# A nanobody against cyanate hydratase

An aspartate on a helix of cyanate hydratase is the meeting point for three side chains of the starting nanobody: an arginine, a tyrosine and a phenylalanine.

Target: MAGTEISAITTKLLEAKKAKGITFADLEQLLGRDEVWIAAVIYRQASASVDEAEKLLHCLGLSDDLVPELTAPSVKGLGPVVPTDPLIYRFYEIMQVYGMPMKEVIHEKFGDGIMSAIDFTLDIEKEADPKGDRVKVTMNGKFLPYKKW

Starting nanobody: QVQLQESGGGLEQAGDSLRLSCAASGLTSSRQRIGWFRQAPGKEREFVAYIVGNVDFTYYTNSVKGRFTISRDNAKNTVYLQMNSLKPEDTAVYYCARLKLGQKARKPGNYEYWGQGTQVTVSS

Folding the sequences together gives this model.
Amino acid sequence: MAGTEISAITTKLLEAKKAKGITFADLEQLLGRDEVWIAAVIYRQASASVDEAEKLLHCLGLSDDLVPELTAPSVKGLGPVVPTDPLIYRFYEIMQVYGMPMKEVIHEKFGDGIMSAIDFTLDIEKEADPKGDRVKVTMNGKFLPYKKW
Amino acid sequence: QVQLQESGGGLEQAGDSLRLSCAASGLTSSRQRIGWFRQAPGKEREFVAYIVGNVDFTYYTNSVKGRFTISRDNAKNTVYLQMNSLKPEDTAVYYCARLKLGQKARKPGNYEYWGQGTQVTVSS
């Protein structure tokens, strides 16, 4: 594991998904939500509506008994440990190198504030290139200026 | 090594029904991801319907929902598109294709094997 404990429901859903050969892209078509967001629900980093949970469970051949767990507020975050998984660590490295440059450029364009990770979308695309496929990550979050009080 | 062949196209009147077949050879897995597309003359290929492997996970473009049904017969390694309540705007060459793993089904560029197509013509 990448140093993060995986919940029992996450394992159950991922195993059912694998057994049926259903991809996250397939689930996006079913639920009308981005495939990364659906993965976040499965990893208990987002909460589904009752309707979304029922559709997901039905699609995977799993009991509606799991609806309450998928709809409940979840504990967000991976904890304090930096993951050792090479793919995940590279995103940490990006923030280590480019986080402050990104902040400076964002503040120059928008002023003092943050980019929301709540009013936010994240999309993953495979982009073809003659020198090898590229992973394209698009983040789009609402700018939230700091309020004065 | 993978070959897909559509069959069952023809000339129909509006309101009629027609069943297309997509036979696969060189494929041995019931987990094939098959989509149907259609292309009217001078237009781009348009997504119609999609089915996943040995499960009944299916979905359709809005213009055919309730009229078209995609299904499969794993013993025959064949995917079907049942087209009911045909309309003149359903006139097109119909293609079946296999989706690349992990790709989104609505984009024709995400498919790796294509059949030769079968013509469906619907007169009013």

That aspartate is target Asp26, with numbering sequential along each chain rather than by an antibody scheme. None of these binders has been made or tested; all structures and binding effects are predictions. Each mutant is built from and compared with the reference, the best design so far.

## CDR3 near target Glu28 and Gln29

Problem: Binder Arg106 grazes target Gln29. Is the R106L mutant a stronger binder?

Solution: No, it is predicted to bind about as well, so the reference stays. Leucine rests against Gln29 without evident benefit.

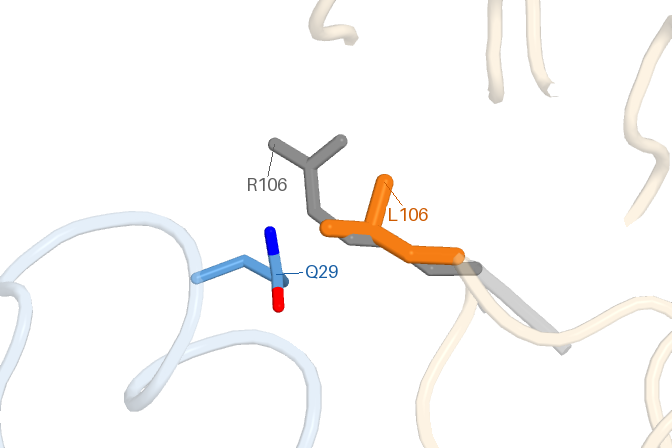
R106L beside target Gln29, with the old side chain gray, the new one orange and the target blue. In every panel, a dashed line is a polar contact in that particular model; the description keeps to bonds found in a majority of the models.

Problem: Binder Lys104 lies against target Glu28 and forms salt bridges with it and Asp123. Does K104R compromise recognition?

Solution: No, predicted recognition improves, and this mutant becomes the reference. Arginine keeps those contacts and adds bridges to target Asp34 and Glu35. Its broad guanidinium group probably spans this acidic cluster better than lysine's single amine.

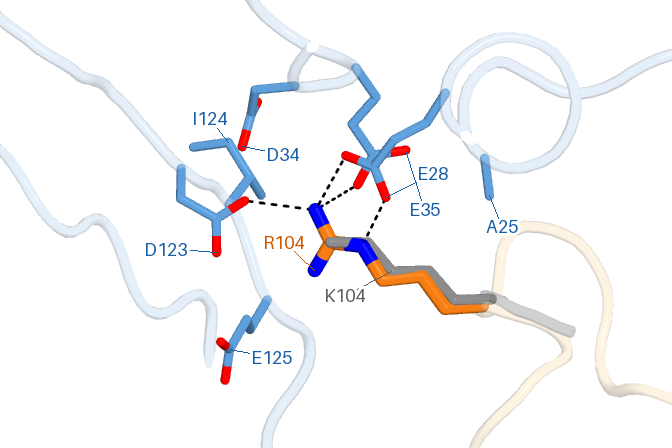
K104R with target Glu28, Asp34, Glu35 and Asp123.

## The target's Gly21 loop and acidic cluster

Problem: Binder Val52 only brushes target Gly21 and Asp26. Does V52N give the target a stronger partner?

Solution: Yes, a stronger one in the model, and the swap is kept. Asparagine hydrogen-bonds to the Gly21 backbone and to Asp26, against which it also packs. Its amide seems to satisfy polar groups that valine cannot.

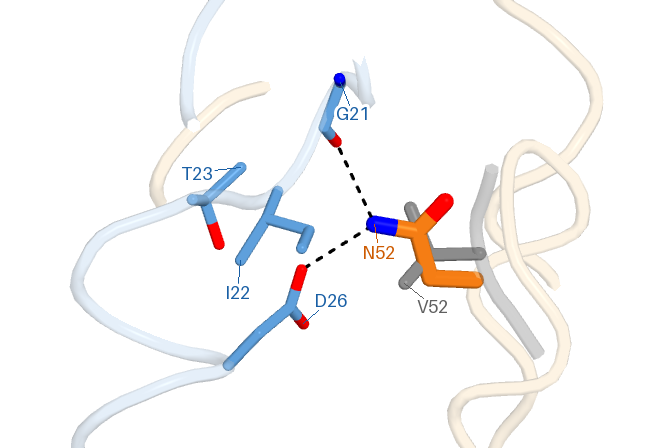
V52N with target Gly21, Ile22, Thr23 and Asp26.

Problem: Binder Arg33 and Asn52 hydrogen-bond to target Gly21, and Asn52 also to Asp26. Binder Lys100 has no steady contact, while Arg104 bridges the cluster. How does R33A/N52R/K100R/R104K look for binding?

Solution: Poor; predicted binding deteriorates sharply. Arg52 forms a salt bridge with Asp26, but both Gly21 bonds disappear, Lys104 misses Glu35, and Arg100 finds no partner. The losses plausibly add up, though their shares are unknown.

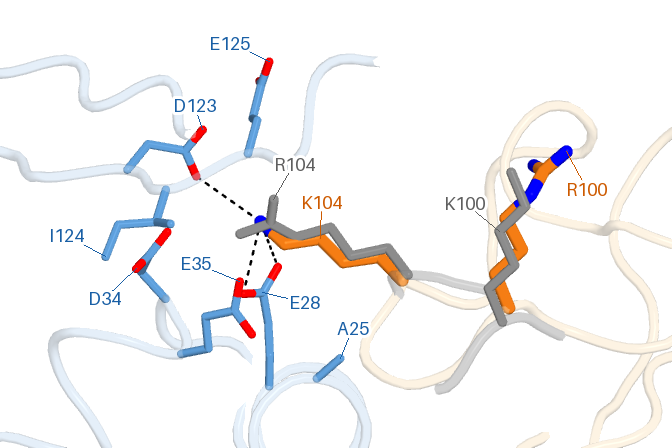
R104K and K100R, with target Glu28, Asp34, Glu35 and Asp123.

Problem: Binder Arg104 pairs with four target carboxylates. Is the effect of R104K alone on affinity positive, negative or null?

Solution: Negative, as computed. Lysine holds Glu28 and Asp123 but releases Asp34 and Glu35. The drop is smaller than the previous mutant's, suggesting that its other swaps also did harm.

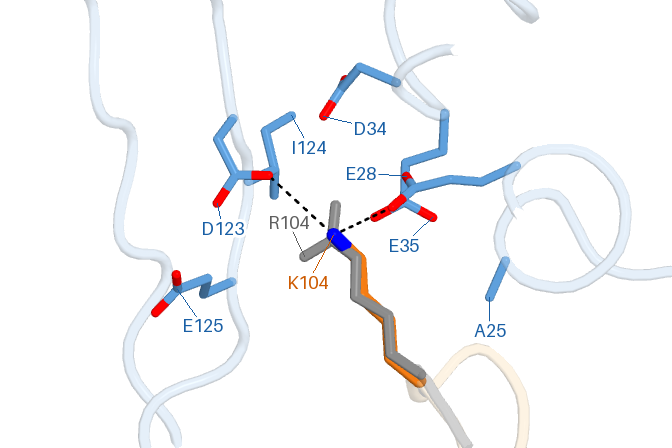
R104K with target Glu28, Asp34, Glu35 and Asp123.

Problem: R104L replaces the same bridging arginine with a hydrocarbon side chain. Is this mutant a stronger binder?

Solution: No, it is predicted to be far weaker. No reliable bound arrangement emerges, probably because leucine offers the clustered negative charges no countercharge.

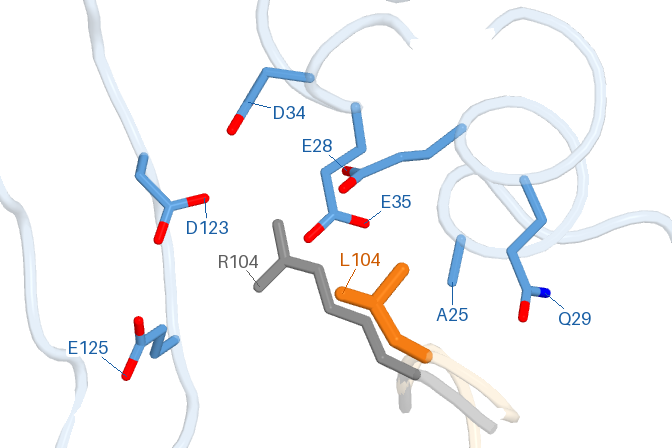
R104L with target Glu28, Asp34, Glu35 and Asp123.

Problem: Binder Arg33 and Asn52 bond to the target's Gly21 backbone, Val55 leans on target Lys20 and Ile22, and Leu101 skims target Thr23. Does R33K/N52T/V55M/L101A compromise recognition?

Solution: Yes, predicted recognition is severely compromised. The complex is too uncertain to read contacts from. Shorter side chains at 33 and 52 may miss the backbone, but no single swap can be blamed.

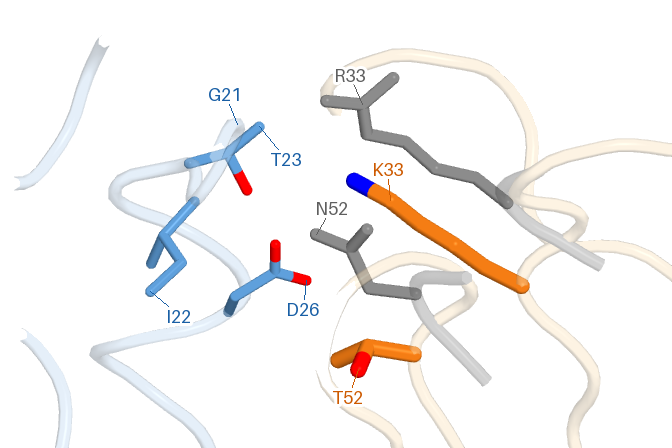
N52T and R33K with target Gly21, Ile22, Thr23 and Asp26.

## CDR3 near target Thr23 and Gln29

Problem: Binder Leu101 has only glancing contact with target Thr23. Does L101R make a stronger partner than the reference?

Solution: No, an equivalent one by prediction, and it is not kept. Arginine makes no lasting contact, so positive charge apparently needs a suitably placed partner.

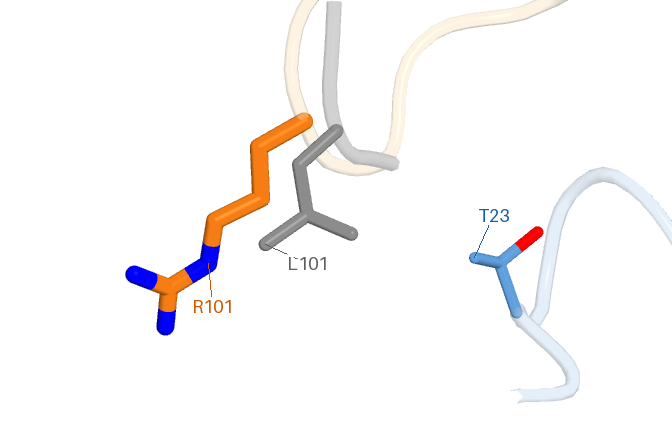
L101R beside target Thr23.

Problem: In the current reference, binder Arg106 hydrogen-bonds to target Gln29. How does R106K look for binding?

Solution: Unremarkable, with modelled binding about unchanged, so arginine stays. Lysine scarcely reaches Gln29, suggesting that this hydrogen bond is worth little.

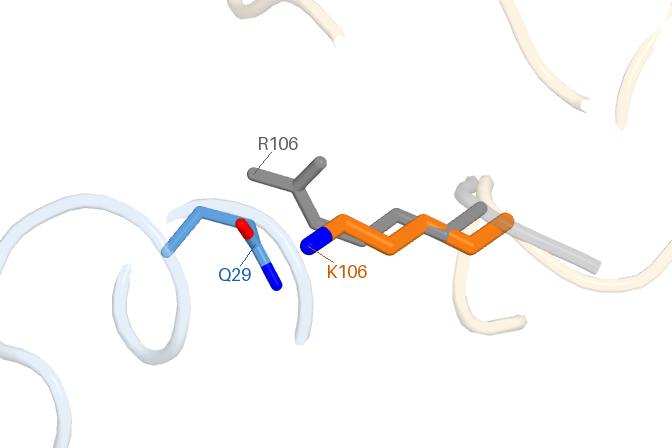
R106K beside target Gln29.

## Around target Lys20 and Asp26

Problem: Binder Asn54 brushes target Lys20 and Gly21, and Val55 rests on target Lys20 and Ile22. Binder Gln103 grazes target Ala25 and Lys126, while Ala105 lacks a steady contact. Is the effect of N54S/V55Q/Q103E/A105M on affinity positive, negative or null?

Solution: Positive in the prediction, and all four swaps enter the reference. Ser54 hydrogen-bonds to the Lys20 backbone, and Met105 packs against target Asp26 and Gln29. Gln55 loses contact, and Glu103 remains marginal.

Unchanged binder residues shift too: Asn52 trades its Asp26 bond for one to the Lys20 backbone, and Asp56 gains packing and a salt bridge with Lys20. The closer hold on Lys20 and methionine's longer reach may both help, but neither is tested alone.

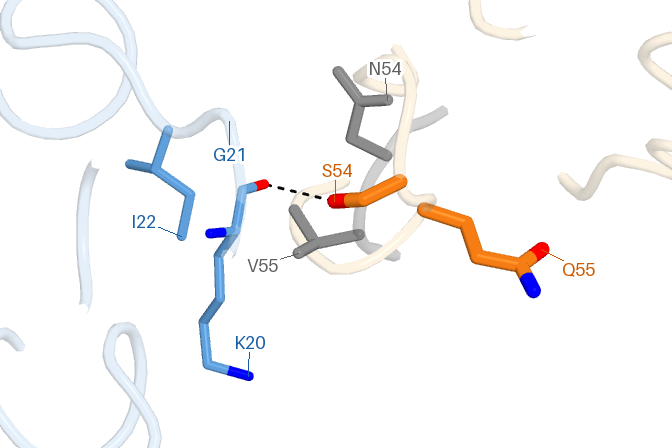
N54S and V55Q with target Lys20, Gly21 and Ile22.

Problem: Binder Gly53 makes no persistent target contact. Is the G53S mutant a stronger binder?

Solution: No, it is expected to bind about as well, and glycine stays. Serine grazes target Gly21 and binder Tyr50 settles against target Asp26, changes apparently too small to matter.

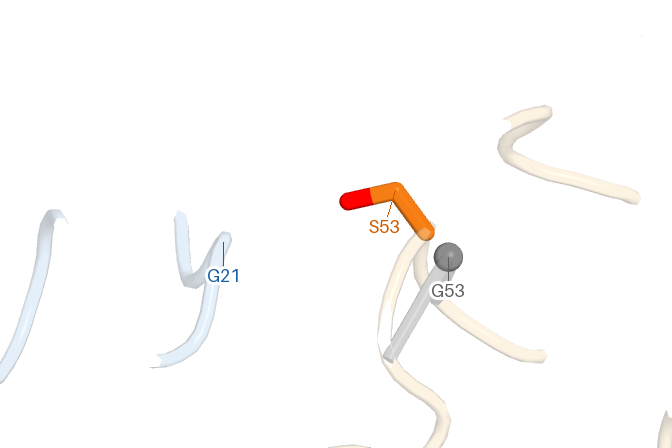
G53S beside target Gly21.

Problem: Binder Leu101 still only skims target Thr23. Does L101Y compromise recognition?

Solution: No, predicted recognition is essentially unaffected, and the reference stands. Tyrosine does pack against Thr23, but with leucine, arginine and tyrosine faring alike, this position seems peripheral.

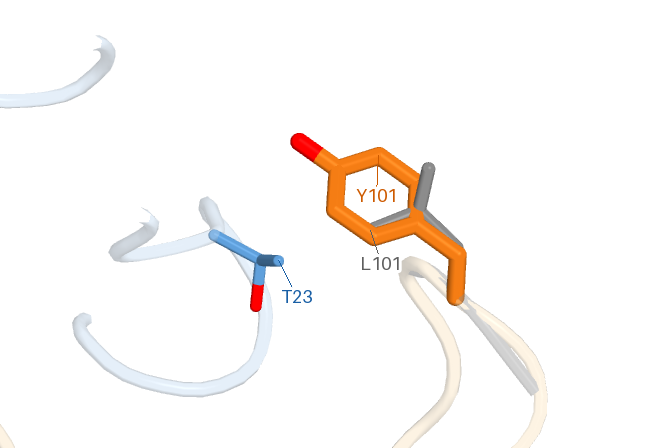
L101Y beside target Thr23.

## CDR1 and CDR2

Problem: Binder Ser29, in CDR1, has no stable contact with the target. Does S29D give the target a stronger partner?

Solution: No, the model finds an equivalent one, and serine stays. Aspartate makes no steady contact either, which probably explains the indifference.

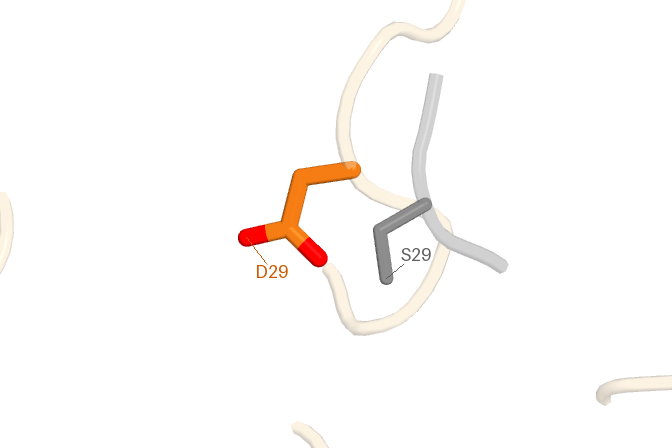
S29D, with no target residue near enough to draw.

Problem: Binder Tyr50 now touches target Asp26 only lightly. How does Y50W look for binding?

Solution: Poor; computed binding deteriorates greatly. Tryptophan packs against Asp26, and binder Arg33 regains a salt bridge there. However, binder Asn52 loses its Gly21 bond, Asp56 its packing on Lys20, and Phe57 its packing on Asp26. The larger ring likely displaces its CDR2 neighbours.

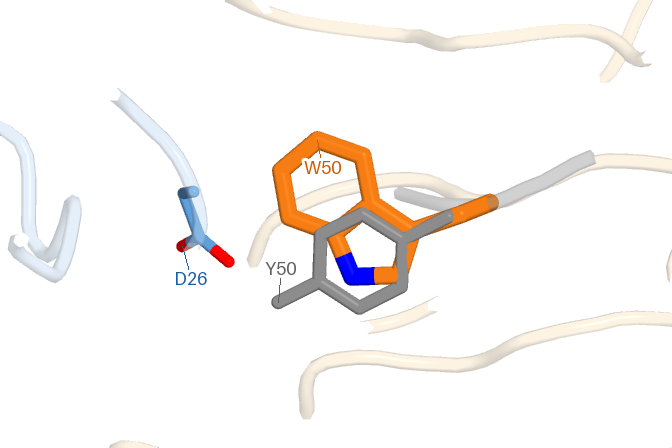
Y50W beside target Asp26.

Problem: Binder Asp56 packs and forms a salt bridge with target Lys20. Is the effect of D56E on affinity positive, negative or null?

Solution: Negative, by prediction. Glutamate keeps both interactions, so the contacts do not explain the decline. Its longer, more flexible side chain may cost more to hold in place.

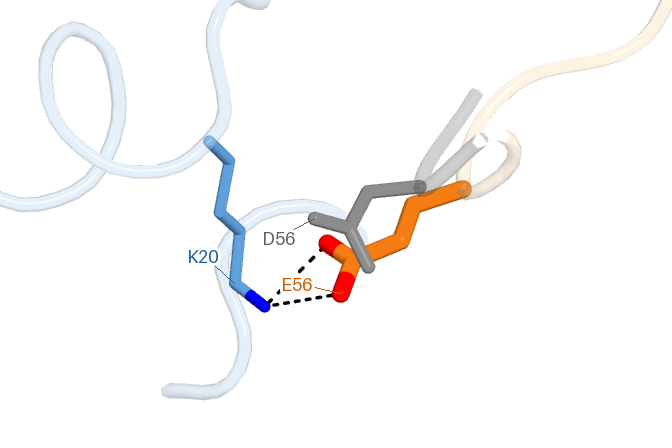
D56E beside target Lys20.

## Across CDR2 and CDR3

Problem: Binder Asn52 bonds to the target backbone at Lys20 and Gly21, and Arg104 bridges the cluster. Binder Met105 and Arg106 lie against target Gln29, with Met105 also on Asp26. Is N52L/R104K/M105P/R106L a stronger binder?

Solution: No, it is predicted to be much weaker. Leu52 packs on Asp26 but loses the backbone bonds, and binder Ser54 and Asp56 release Lys20. Lys104 misses Asp34, Pro105 retains only Gln29, and Leu106 loses contact. Binder Arg33 regains Gly21 and Asp26, evidently too little compensation. The loosened CDR2 and reduced charge pairing probably both contribute.

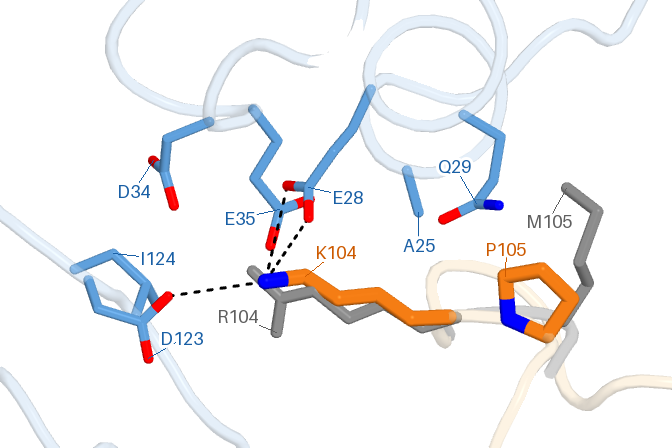
R104K and M105P with target Glu28, Gln29, Asp34, Glu35 and Asp123.

## The whole interface

The best design carries V52N/N54S/V55Q/Q103E/K104R/A105M and is predicted to bind far better than the start.

Final nanobody: QVQLQESGGGLEQAGDSLRLSCAASGLTSSRQRIGWFRQAPGKEREFVAYINGSQDFTYYTNSVKGRFTISRDNAKNTVYLQMNSLKPEDTAVYYCARLKLGERMRKPGNYEYWGQGTQVTVSS

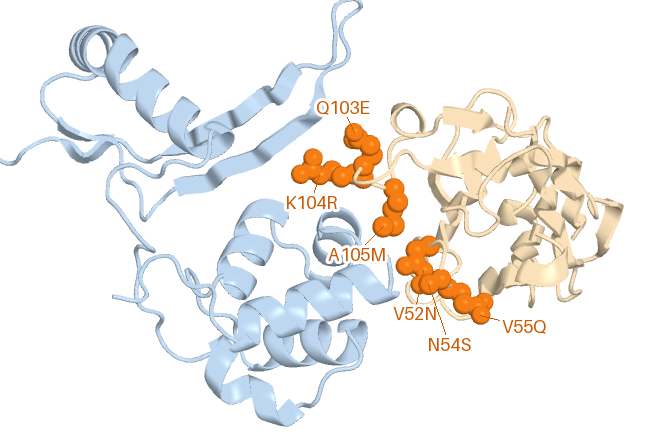
The final complex, with the target pale blue, the binder pale orange and the changed side chains as orange spheres.

The predictions favor a binder that holds three patches. The target's acidic cluster of Glu28, Asp34, Glu35 and Asp123 prefers arginine at binder position 104. Target Lys20 and Gly21 suit compact polar side chains: binder Asn52 and Ser54 for the backbone, and Asp56 for the lysine's charge. On the target helix carrying Asp26 and Gln29, binder Phe57, Tyr59 and Met105 supply aromatic and hydrophobic packing, with Phe57 also reaching target Leu30 and Cys59. Of the adopted swaps, only K104R and V52N show a benefit individually.

The predictions argue against lysine and especially leucine at binder position 104, tryptophan at 50, glutamate at 56, and combinations that give up Asn52's backbone bonds. The single swaps tried at binder positions 29, 53, 101 and 106 change little.